# Mutating a nanobody against GTP pyrophosphokinase

The starting design is a 122-residue nanobody lying across a mostly helical face of GTP pyrophosphokinase from Bacillales. All structures and outcomes here are computational predictions, with no assay behind them.

Target: VRIVTSFIDDVYKLKEHIEQREDIRMIRVKDYIQDPKMSGYKSLHLIVETQVILSNEIIWVPAEIQIRTSAMDFWASTEHKLNYKYQGETIPEDAQQQLIELAKASSLMDKEMSRLRTKLLAN

Starting nanobody: EVQLQASGGGFVQPGGSLRLSCAASGATSSIGIMGWFRQAPGKEREFVSAIIMLAGTLHYYADSVKGRFTISRDNSKNTVYLQMNSLRAEDTATYYCAWVAAGSSSDAKLYWGQGTQVTVSS

The two are predicted to dock like this:
Amino acid sequence: VRIVTSFIDDVYKLKEHIEQREDIRMIRVKDYIQDPKMSGYKSLHLIVETQVILSNEIIWVPAEIQIRTSAMDFWASTEHKLNYKYQGETIPEDAQQQLIELAKASSLMDKEMSRLRTKLLAN
Amino acid sequence: EVQLQASGGGFVQPGGSLRLSCAASGATSSIGIMGWFRQAPGKEREFVSAIIMLAGTLHYYADSVKGRFTISRDNSKNTVYLQMNSLRAEDTATYYCAWVAAGSSSDAKLYWGQGTQVTVSS
């Protein structure tokens, strides 16, 4: 399951809401926003078990929840499309440089969205 | 310096269509993101759609508009369009175009257009 937010703070607020649910068990948290992958990938991954009620029993099913901002999703989607285009082979150096610049643009977008929220709330 | 002019908003009935334009001046063929955001009164600005200036065309959409909205670019005019079909009342907002210039400089900046109003109502 993938959830996309407009704001970095909402990624962590959603994590907190998920942690409070009785029908979800938090197994593991992978915070690639704080510790990005070497590729530049950023996201929050929650490894959970979710409760499923069958007619005569309750079972717990493993699931992964991925939460990230729109800006992080631009980057991830772009990398995915480039990997598909090159069939998993090494992406050309100019495309790798473009992914680096996209990561900078994505970070700036997240910073600006946070600024706009702060301005709105201060009013 | 990049300047953005957004246009094409208007009043439309539910199920109708509108096409927004965002013309960039001062922009180069450098790598960047051009996109659309929207903001309803009293609500936070939210992402709608983006196009990334790479070799080949890369398009992104918020889930709420996927399948209804299409972003495209006119390379000859440095203009990005948002075709909005099957419009709903919840699409009512001021639509802002944005440009994030991702050059070789540490001074990369985000530029906003002034916005164009889209109103979807019976």
């Amino acid at each position: 399951v993938r959830i996309v937010t407009s704001f970095i703070d909402d990624v962590y607020k959603l994590k907190e809401h998920i942690e409070q649910r009785e029908d979800i068990r938090m197994i593991r948290v992978k915070d690639y926003i704080q510790d990005p992958k070497m590729s530049g990938y950023k996201s929050l991954h929650l490894i959970v078990e979710t409760q499923v009620i069958l007619s005569n029993e309750i079972i717990w099913v493993p699931a992964e929840i991925q939460i990230r901002t729109s800006a992080m999703d631009f980057w991830a989607s772009t990398e995915h499309k480039l990997n598909y285009k090159y069939q998993g082979e090494t992406i050309p150096e100019d495309a790798q440089q473009q992914l680096i610049e996209l990561a900078k643009a994505s970070s700036l977008m997240d910073k600006e969205m946070s600024r706009l929220r702060t301005k709105l709330l201060a009013n | 310096e990049v300047q953005l002019q957004a246009s094409g908003g208007g009043f439309v009935q539910p199920g109708g269509s509108l096409r927004l334009s965002c013309a960039a001046s001062g922009a180069t063929s450098s790598i960047g993101i051009m996109g659309w955001f929207r903001q309803a009164p009293g609500k936070e600005r939210e992402f709608v759609s983006a196009i990334i200036m790479l070799a080949g065309t890369l398009h992104y959409y918020a889930d709420s508009v996927k399948g209804r909205f299409t972003i495209s670019r006119d390379n000859s005019k440095n203009t990005v369009y948002l075709q909005m079909n099957s419009l709903r009342a919840e699409d009512t907002a001021t639509y802002y175009c944005a440009w994030v210039a991702a050059g070789s400089s540490s001074d990369a900046k985000l530029y906003w257009g002034q916005g164009t109003q889209v109103t979807v109502s019976s």

Numbering runs sequentially along each chain, without an antibody scheme. The binder's CDR1 and CDR2 cover target Phe74, Thr78, Gln98 and Leu102, while CDR3 follows the helix from Glu101 to Glu112. The framework joins in: binder Phe37 rests on target Met109 and Met113, and binder Glu44 forms a salt bridge with target Arg117.

Each mutant is made from, and compared with, the best design so far, called the incumbent. Mutations always refer to the binder.

## 1. L110V

Is L110V tolerated without loss of predicted affinity? Yes, and it even improves. In CDR3, Leu110 lies against target Leu108, Met109 and Glu112; the shorter valine gives up Met109. Binder Tyr60 trades a hydrogen bond to the target's Phe74 backbone for one to Asp73, and binder Phe47 leaves Phe74. A compact hydrophobic side chain may let the surfaces settle better. This mutant becomes the incumbent.

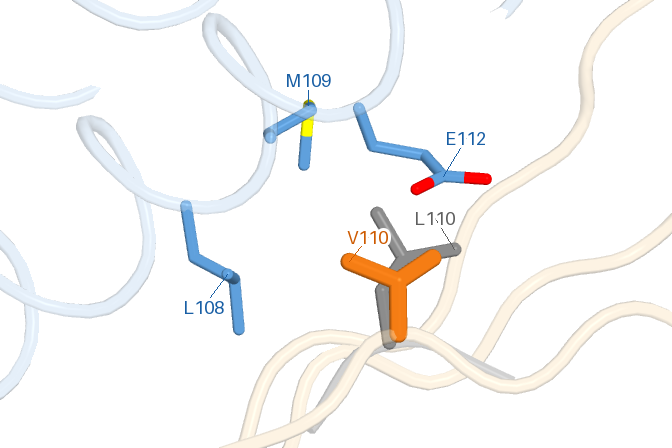
L110V beside target Leu108, Met109 and Glu112, with the old side chain gray, the new one orange and target residues blue. In every panel, a dashed line is a polar contact in that particular model; a bond that most other predictions lack is treated as absent in the text.

## 2. I52M + G103Y

Does I52M + G103Y raise, lower or preserve modelled binding? It lowers it sharply, leaving no reliable pose. Ile52 in CDR2 sits against target Phe74 and Leu102, while Gly103 in CDR3 grazes target Glu101. Flexible methionine may fit poorly, or tyrosine may strain the loop, but the effects cannot be separated.

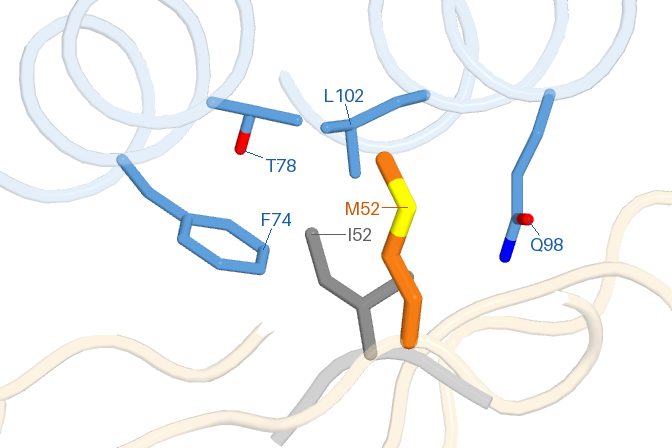
I52M with target Phe74, Thr78, Gln98 and Leu102.

## 3. I33T + V110I

Could I33T + V110I cost the binder some of its predicted grip? Yes, a great deal, and its placement becomes uncertain. Threonine brings a hydroxyl to CDR1 where Ile33 meets nonpolar target Phe74, Leu102 and Ala105. Isoleucine adds bulk beside target Leu108 and Glu112. Either could be responsible.

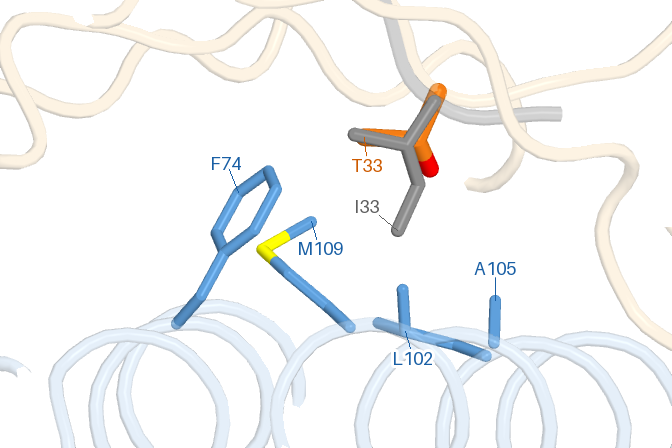
I33T overlaid on the earlier pose, near target Phe74, Leu102, Ala105 and Met109.

## 4. A55S + K109S

What is the computed binding consequence of A55S + K109S? A steep decline, with no trustworthy pose. Ala55 in CDR2 only brushes target Gln98, as Lys109 in CDR3 does target Leu108. The pair adds hydroxyls and removes a positive charge, but such light contacts do not explain the loss.

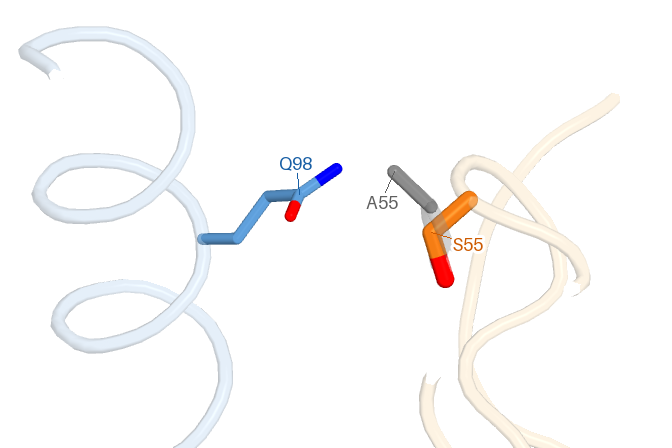
A55S near target Gln98.

## 5. G32A + A102V

Does G32A + A102V reduce predicted affinity? No, it seems to increase. In CDR3, Ala102 hardly reaches target Glu101, whereas valine nestles against Glu101, Lys104 and Ala105. In CDR1, Gly32 has no steady contact, and alanine just reaches target Ala105. The backbone hydrogen bond to target Lys81 passes from binder His59 to Gly56.

Valine plausibly fills space along the helix, and alanine may steady its loop, though neither is tested alone. The double mutant becomes the incumbent.

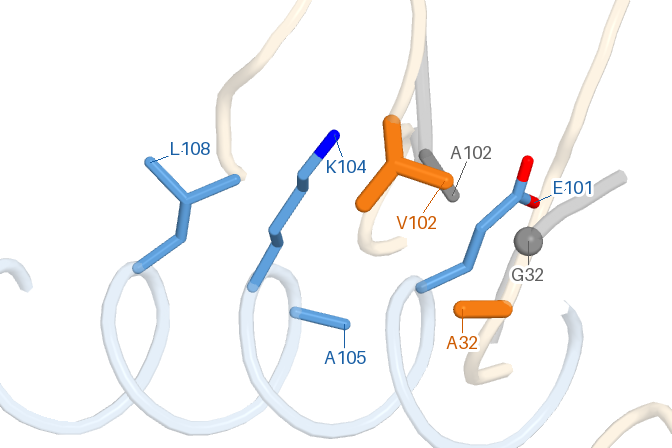
A102V and G32A with target Glu101, Lys104, Ala105 and Leu108.

## 6. T57N

Is T57N tolerated without loss of modelled affinity? No, much is lost. Thr57 in CDR2 lightly touches target Lys81, and asparagine finds no lasting partner. The pose shifts, parting binder Leu54 from target Thr78 and breaking Gly56's hydrogen bond to target Lys81. Threonine's branched side chain may help shape this loop.

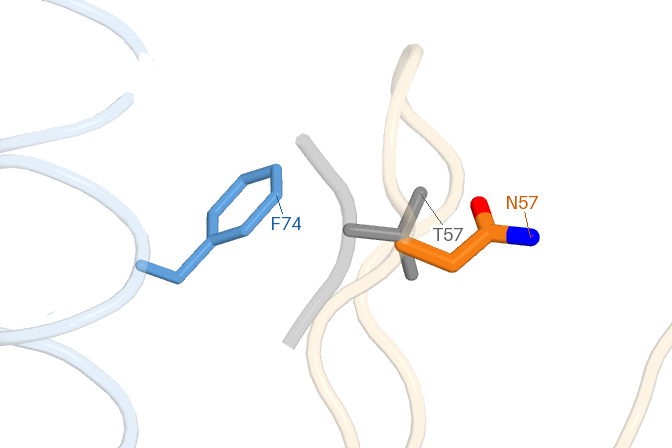
T57N near target Phe74, with the old binder overlaid on the new pose.

## 7. I33V

Does I33V raise, lower or preserve predicted binding? It roughly preserves it. The shorter side chain keeps target Phe74 but lets go of Leu102 and Ala105. New contacts elsewhere, including binder Trp112 against target Met109, may compensate. With no clear gain, Ile33 stays.

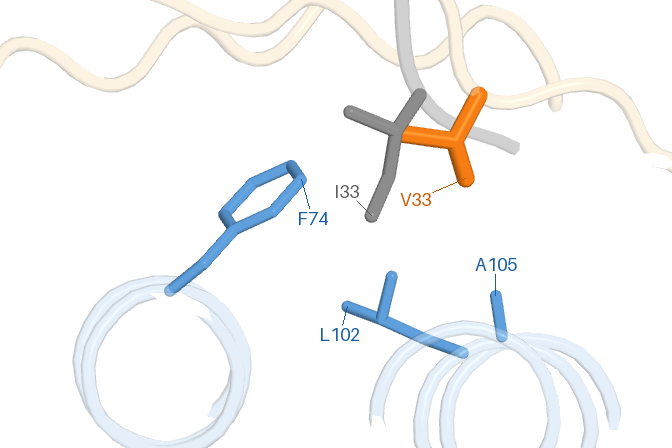
I33V with target Phe74, Leu102 and Ala105.

## 8. S30L

Could S30L loosen the binder's computed grip? Yes, severely, and no dependable pose remains. Ser30 sits in CDR1 at the rim of the interface, just touching target Glu101. Leucine puts a larger, greasy group near that acidic residue, which may suit it poorly.

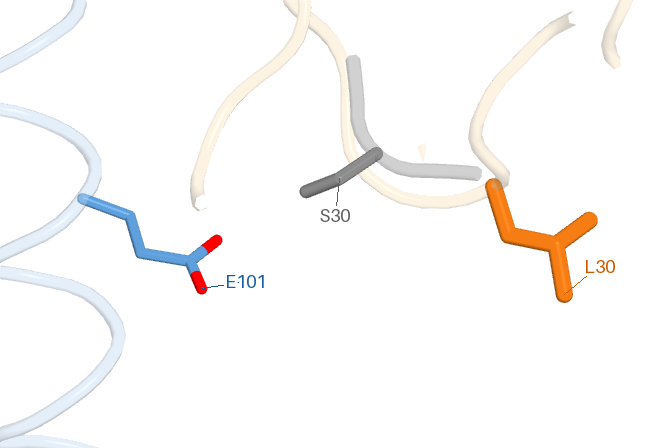
S30L overlaid on the earlier pose, beside target Glu101.

## 9. A108S

What does A108S mean for predicted binding? A large decline, with the binder no longer firmly placed. Ala108 in CDR3 skims target Leu108. A hydroxyl may be unwelcome beside that hydrophobic side chain, although so faint a contact hardly accounts for the size of the effect.

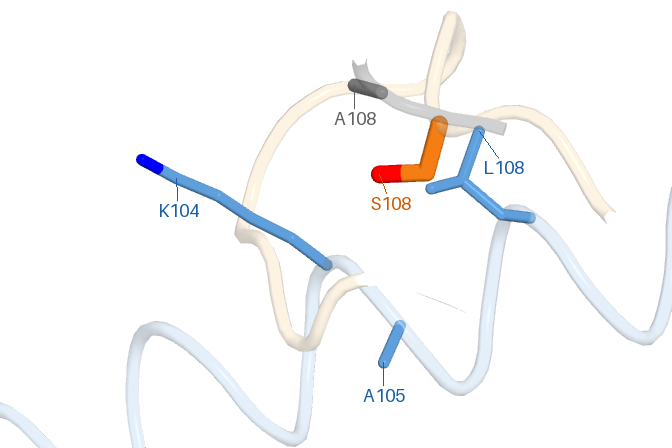
A108S overlaid on the earlier pose, near target Lys104, Ala105 and Leu108.

## 10. S30A

Does S30A reduce modelled affinity? Yes, it seems to fall steeply, and the pose is uncertain. Since both alanine and leucine fare badly here, bulk alone cannot be the reason. Both remove serine's hydroxyl, which may support CDR1 or suit the polar surroundings of target Glu101.

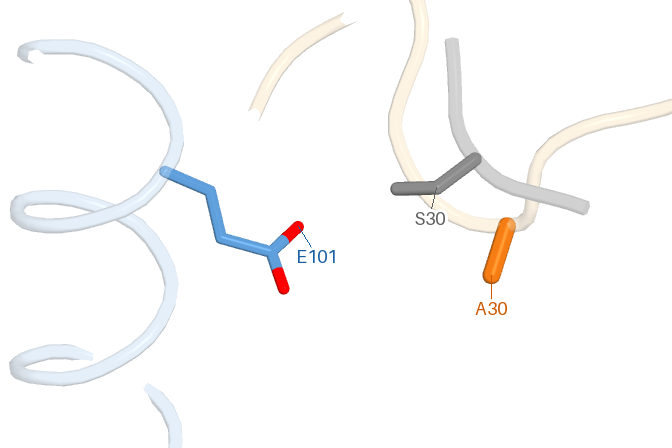
S30A overlaid on the earlier pose, beside target Glu101.

## 11. A55S + V100W

Is A55S + V100W tolerated without loss of predicted affinity? No, the loss is large and no convincing pose emerges. Val100 in CDR3 fits against target Ala105 and Leu108, where tryptophan may be too big. However, A55S, near target Gln98, also appears in mutant 4, so it could contribute to both losses.

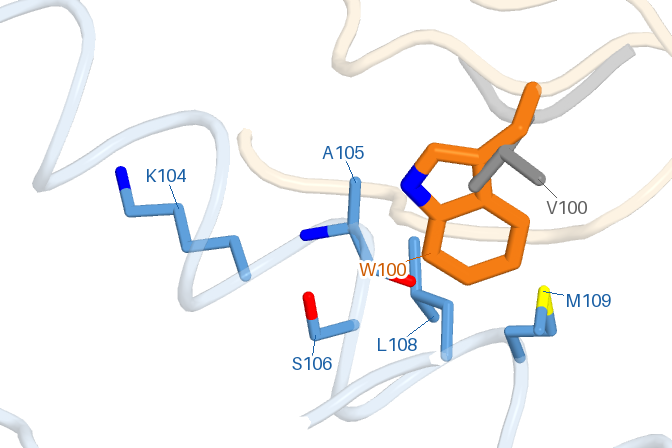
V100W overlaid on the earlier pose, with target Lys104, Ala105, Leu108 and Met109.

## 12. I52V

Does I52V raise, lower or preserve computed binding? It lowers it greatly, leaving the pose in doubt. Valine is still hydrophobic and branched, only a methyl group short of the isoleucine that meets target Phe74 and Leu102. The contacts offer no clear reason for so large a drop.

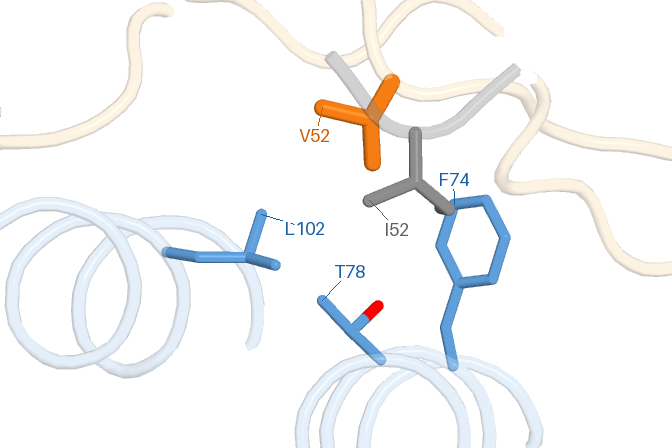
I52V with target Phe74, Thr78 and Leu102.

## 13. I52G

Could I52G cost the binder some of its predicted grip? No, the grip stays about as before. Glycine loses target Leu102 and scarcely reaches Phe74, and the hydrogen bond from binder Gly56 to target Lys81 disappears. Since removing the side chain is tolerated, lost packing cannot simply explain the valine result. The incumbent keeps Ile52.

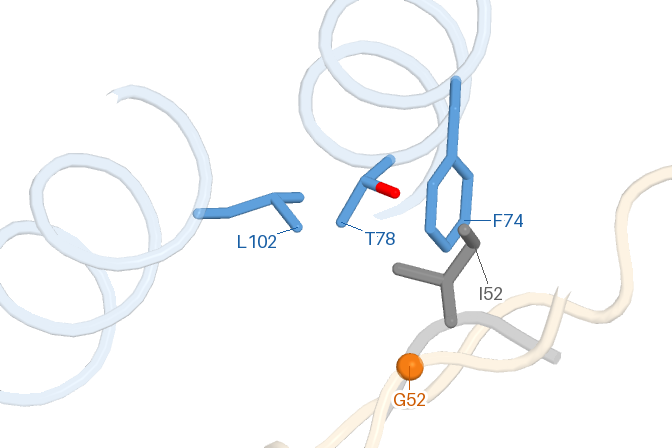
I52G with target Phe74, Thr78 and Leu102.

## 14. L54S

What is the modelled binding consequence of L54S? Improvement. Leu54 in CDR2 leans on target Thr78 and Gln98, while serine merely grazes Gln98. Binder Ile31 now meets target Glu101, binder Ala108 settles on target Leu108, and His59 regains its backbone hydrogen bond to target Lys81. Meanwhile, binder Ile33 leaves target Phe74 and Ala105.

A small polar residue may suit these polar neighbours better and allow the loops to resettle. This mutant becomes the incumbent.

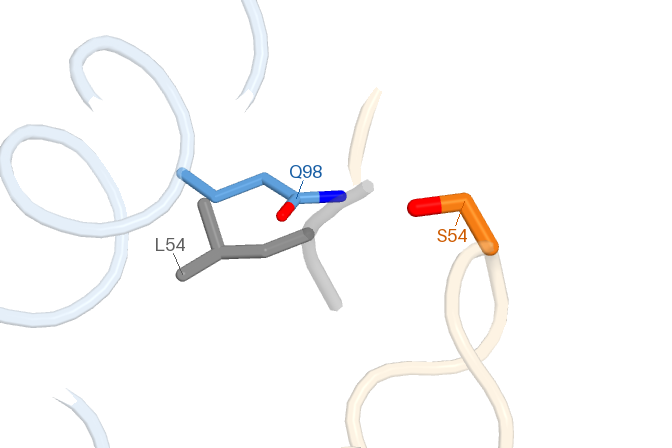
L54S near target Gln98, with the old binder overlaid on the new pose.

## 15. I52L

Does I52L reduce predicted affinity? No, it seems steady. In this incumbent, Ile52 has only a faint contact with target Phe74, whereas leucine reaches Gln98 and Leu102. Binder Ile33 recovers target Phe74 and Ala105, but Ile31 loses target Glu101. The rearranged packing brings no clear benefit, so Ile52 stays.

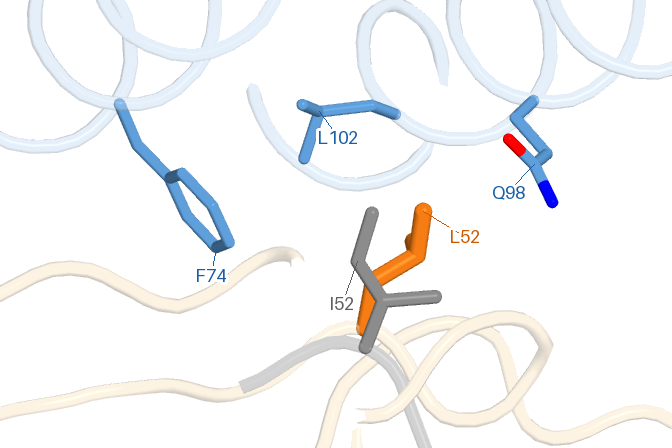
I52L with target Phe74, Gln98 and Leu102.

## 16. G56P

Is G56P tolerated without loss of computed affinity? Yes, it is essentially unchanged. Neither glycine nor proline at this CDR2 position holds a steady target contact, and the loop apparently accepts the rigid ring. The incumbent stands.

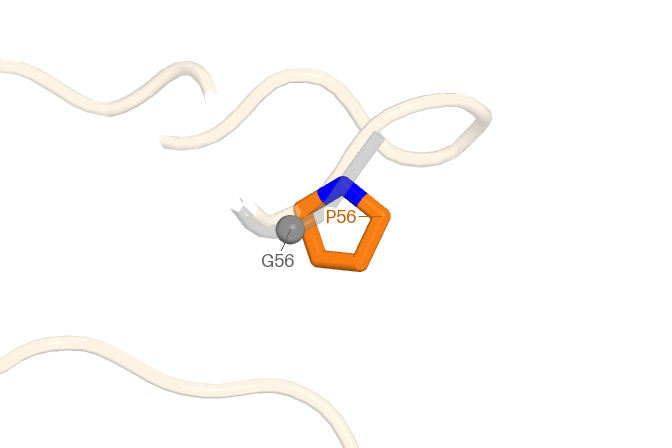
G56P, with no target residue close enough to be drawn.

## The resulting design

Mutant 14 is the best overall, carrying G32A + L54S + A102V + L110V. Its predicted binding is far better than that of the start, and its interface is modelled with confidence.

Final nanobody: EVQLQASGGGFVQPGGSLRLSCAASGATSSIAIMGWFRQAPGKEREFVSAIIMSAGTLHYYADSVKGRFTISRDNSKNTVYLQMNSLRAEDTATYYCAWVAVGSSSDAKVYWGQGTQVTVSS

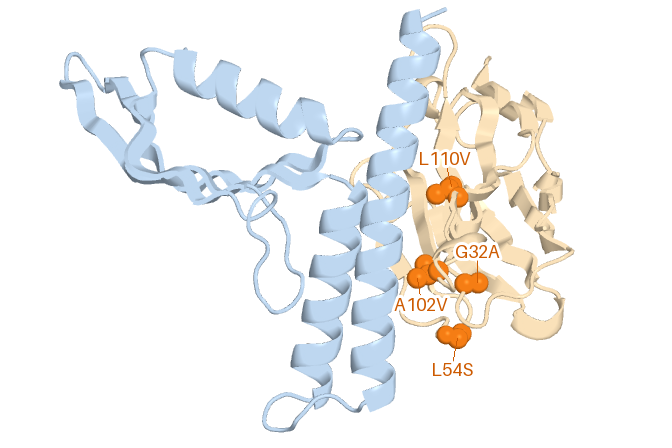
The whole final complex, with the target pale blue, the binder pale orange and side chains that differ from the start as orange spheres.

## What this target wants

The predictions favor compact hydrophobic side chains along the target helix from Glu101 to Glu112, supplied by binder Val100, Val102, Ala108 and Val110, with Ile31 and Ile33 alongside. Beside target Gln98, they prefer a small polar serine to leucine at binder position 54.

The framework carries much of the remaining interface, though no mutant probes it. Aromatic Phe37 and Trp112 cover target Met109, Met113 and Leu116, with Trp112 also hydrogen bonding to target Glu112. Binder Tyr60 lies on target Phe74 and hydrogen bonds to Asp73, while acidic Glu44 pairs with target Arg117.

The predictions argue against replacing binder Ser30 with a nonpolar residue, Thr57 with asparagine or Ala108 with serine, even though all three barely met the target when tested. Extra bulk at binder positions 100 and 103 and hydroxyls at 33 and 55 are suspect, but appear only in double mutants. Position 52 follows no size rule: isoleucine, leucine and glycine are tolerated in the model, while valine is not.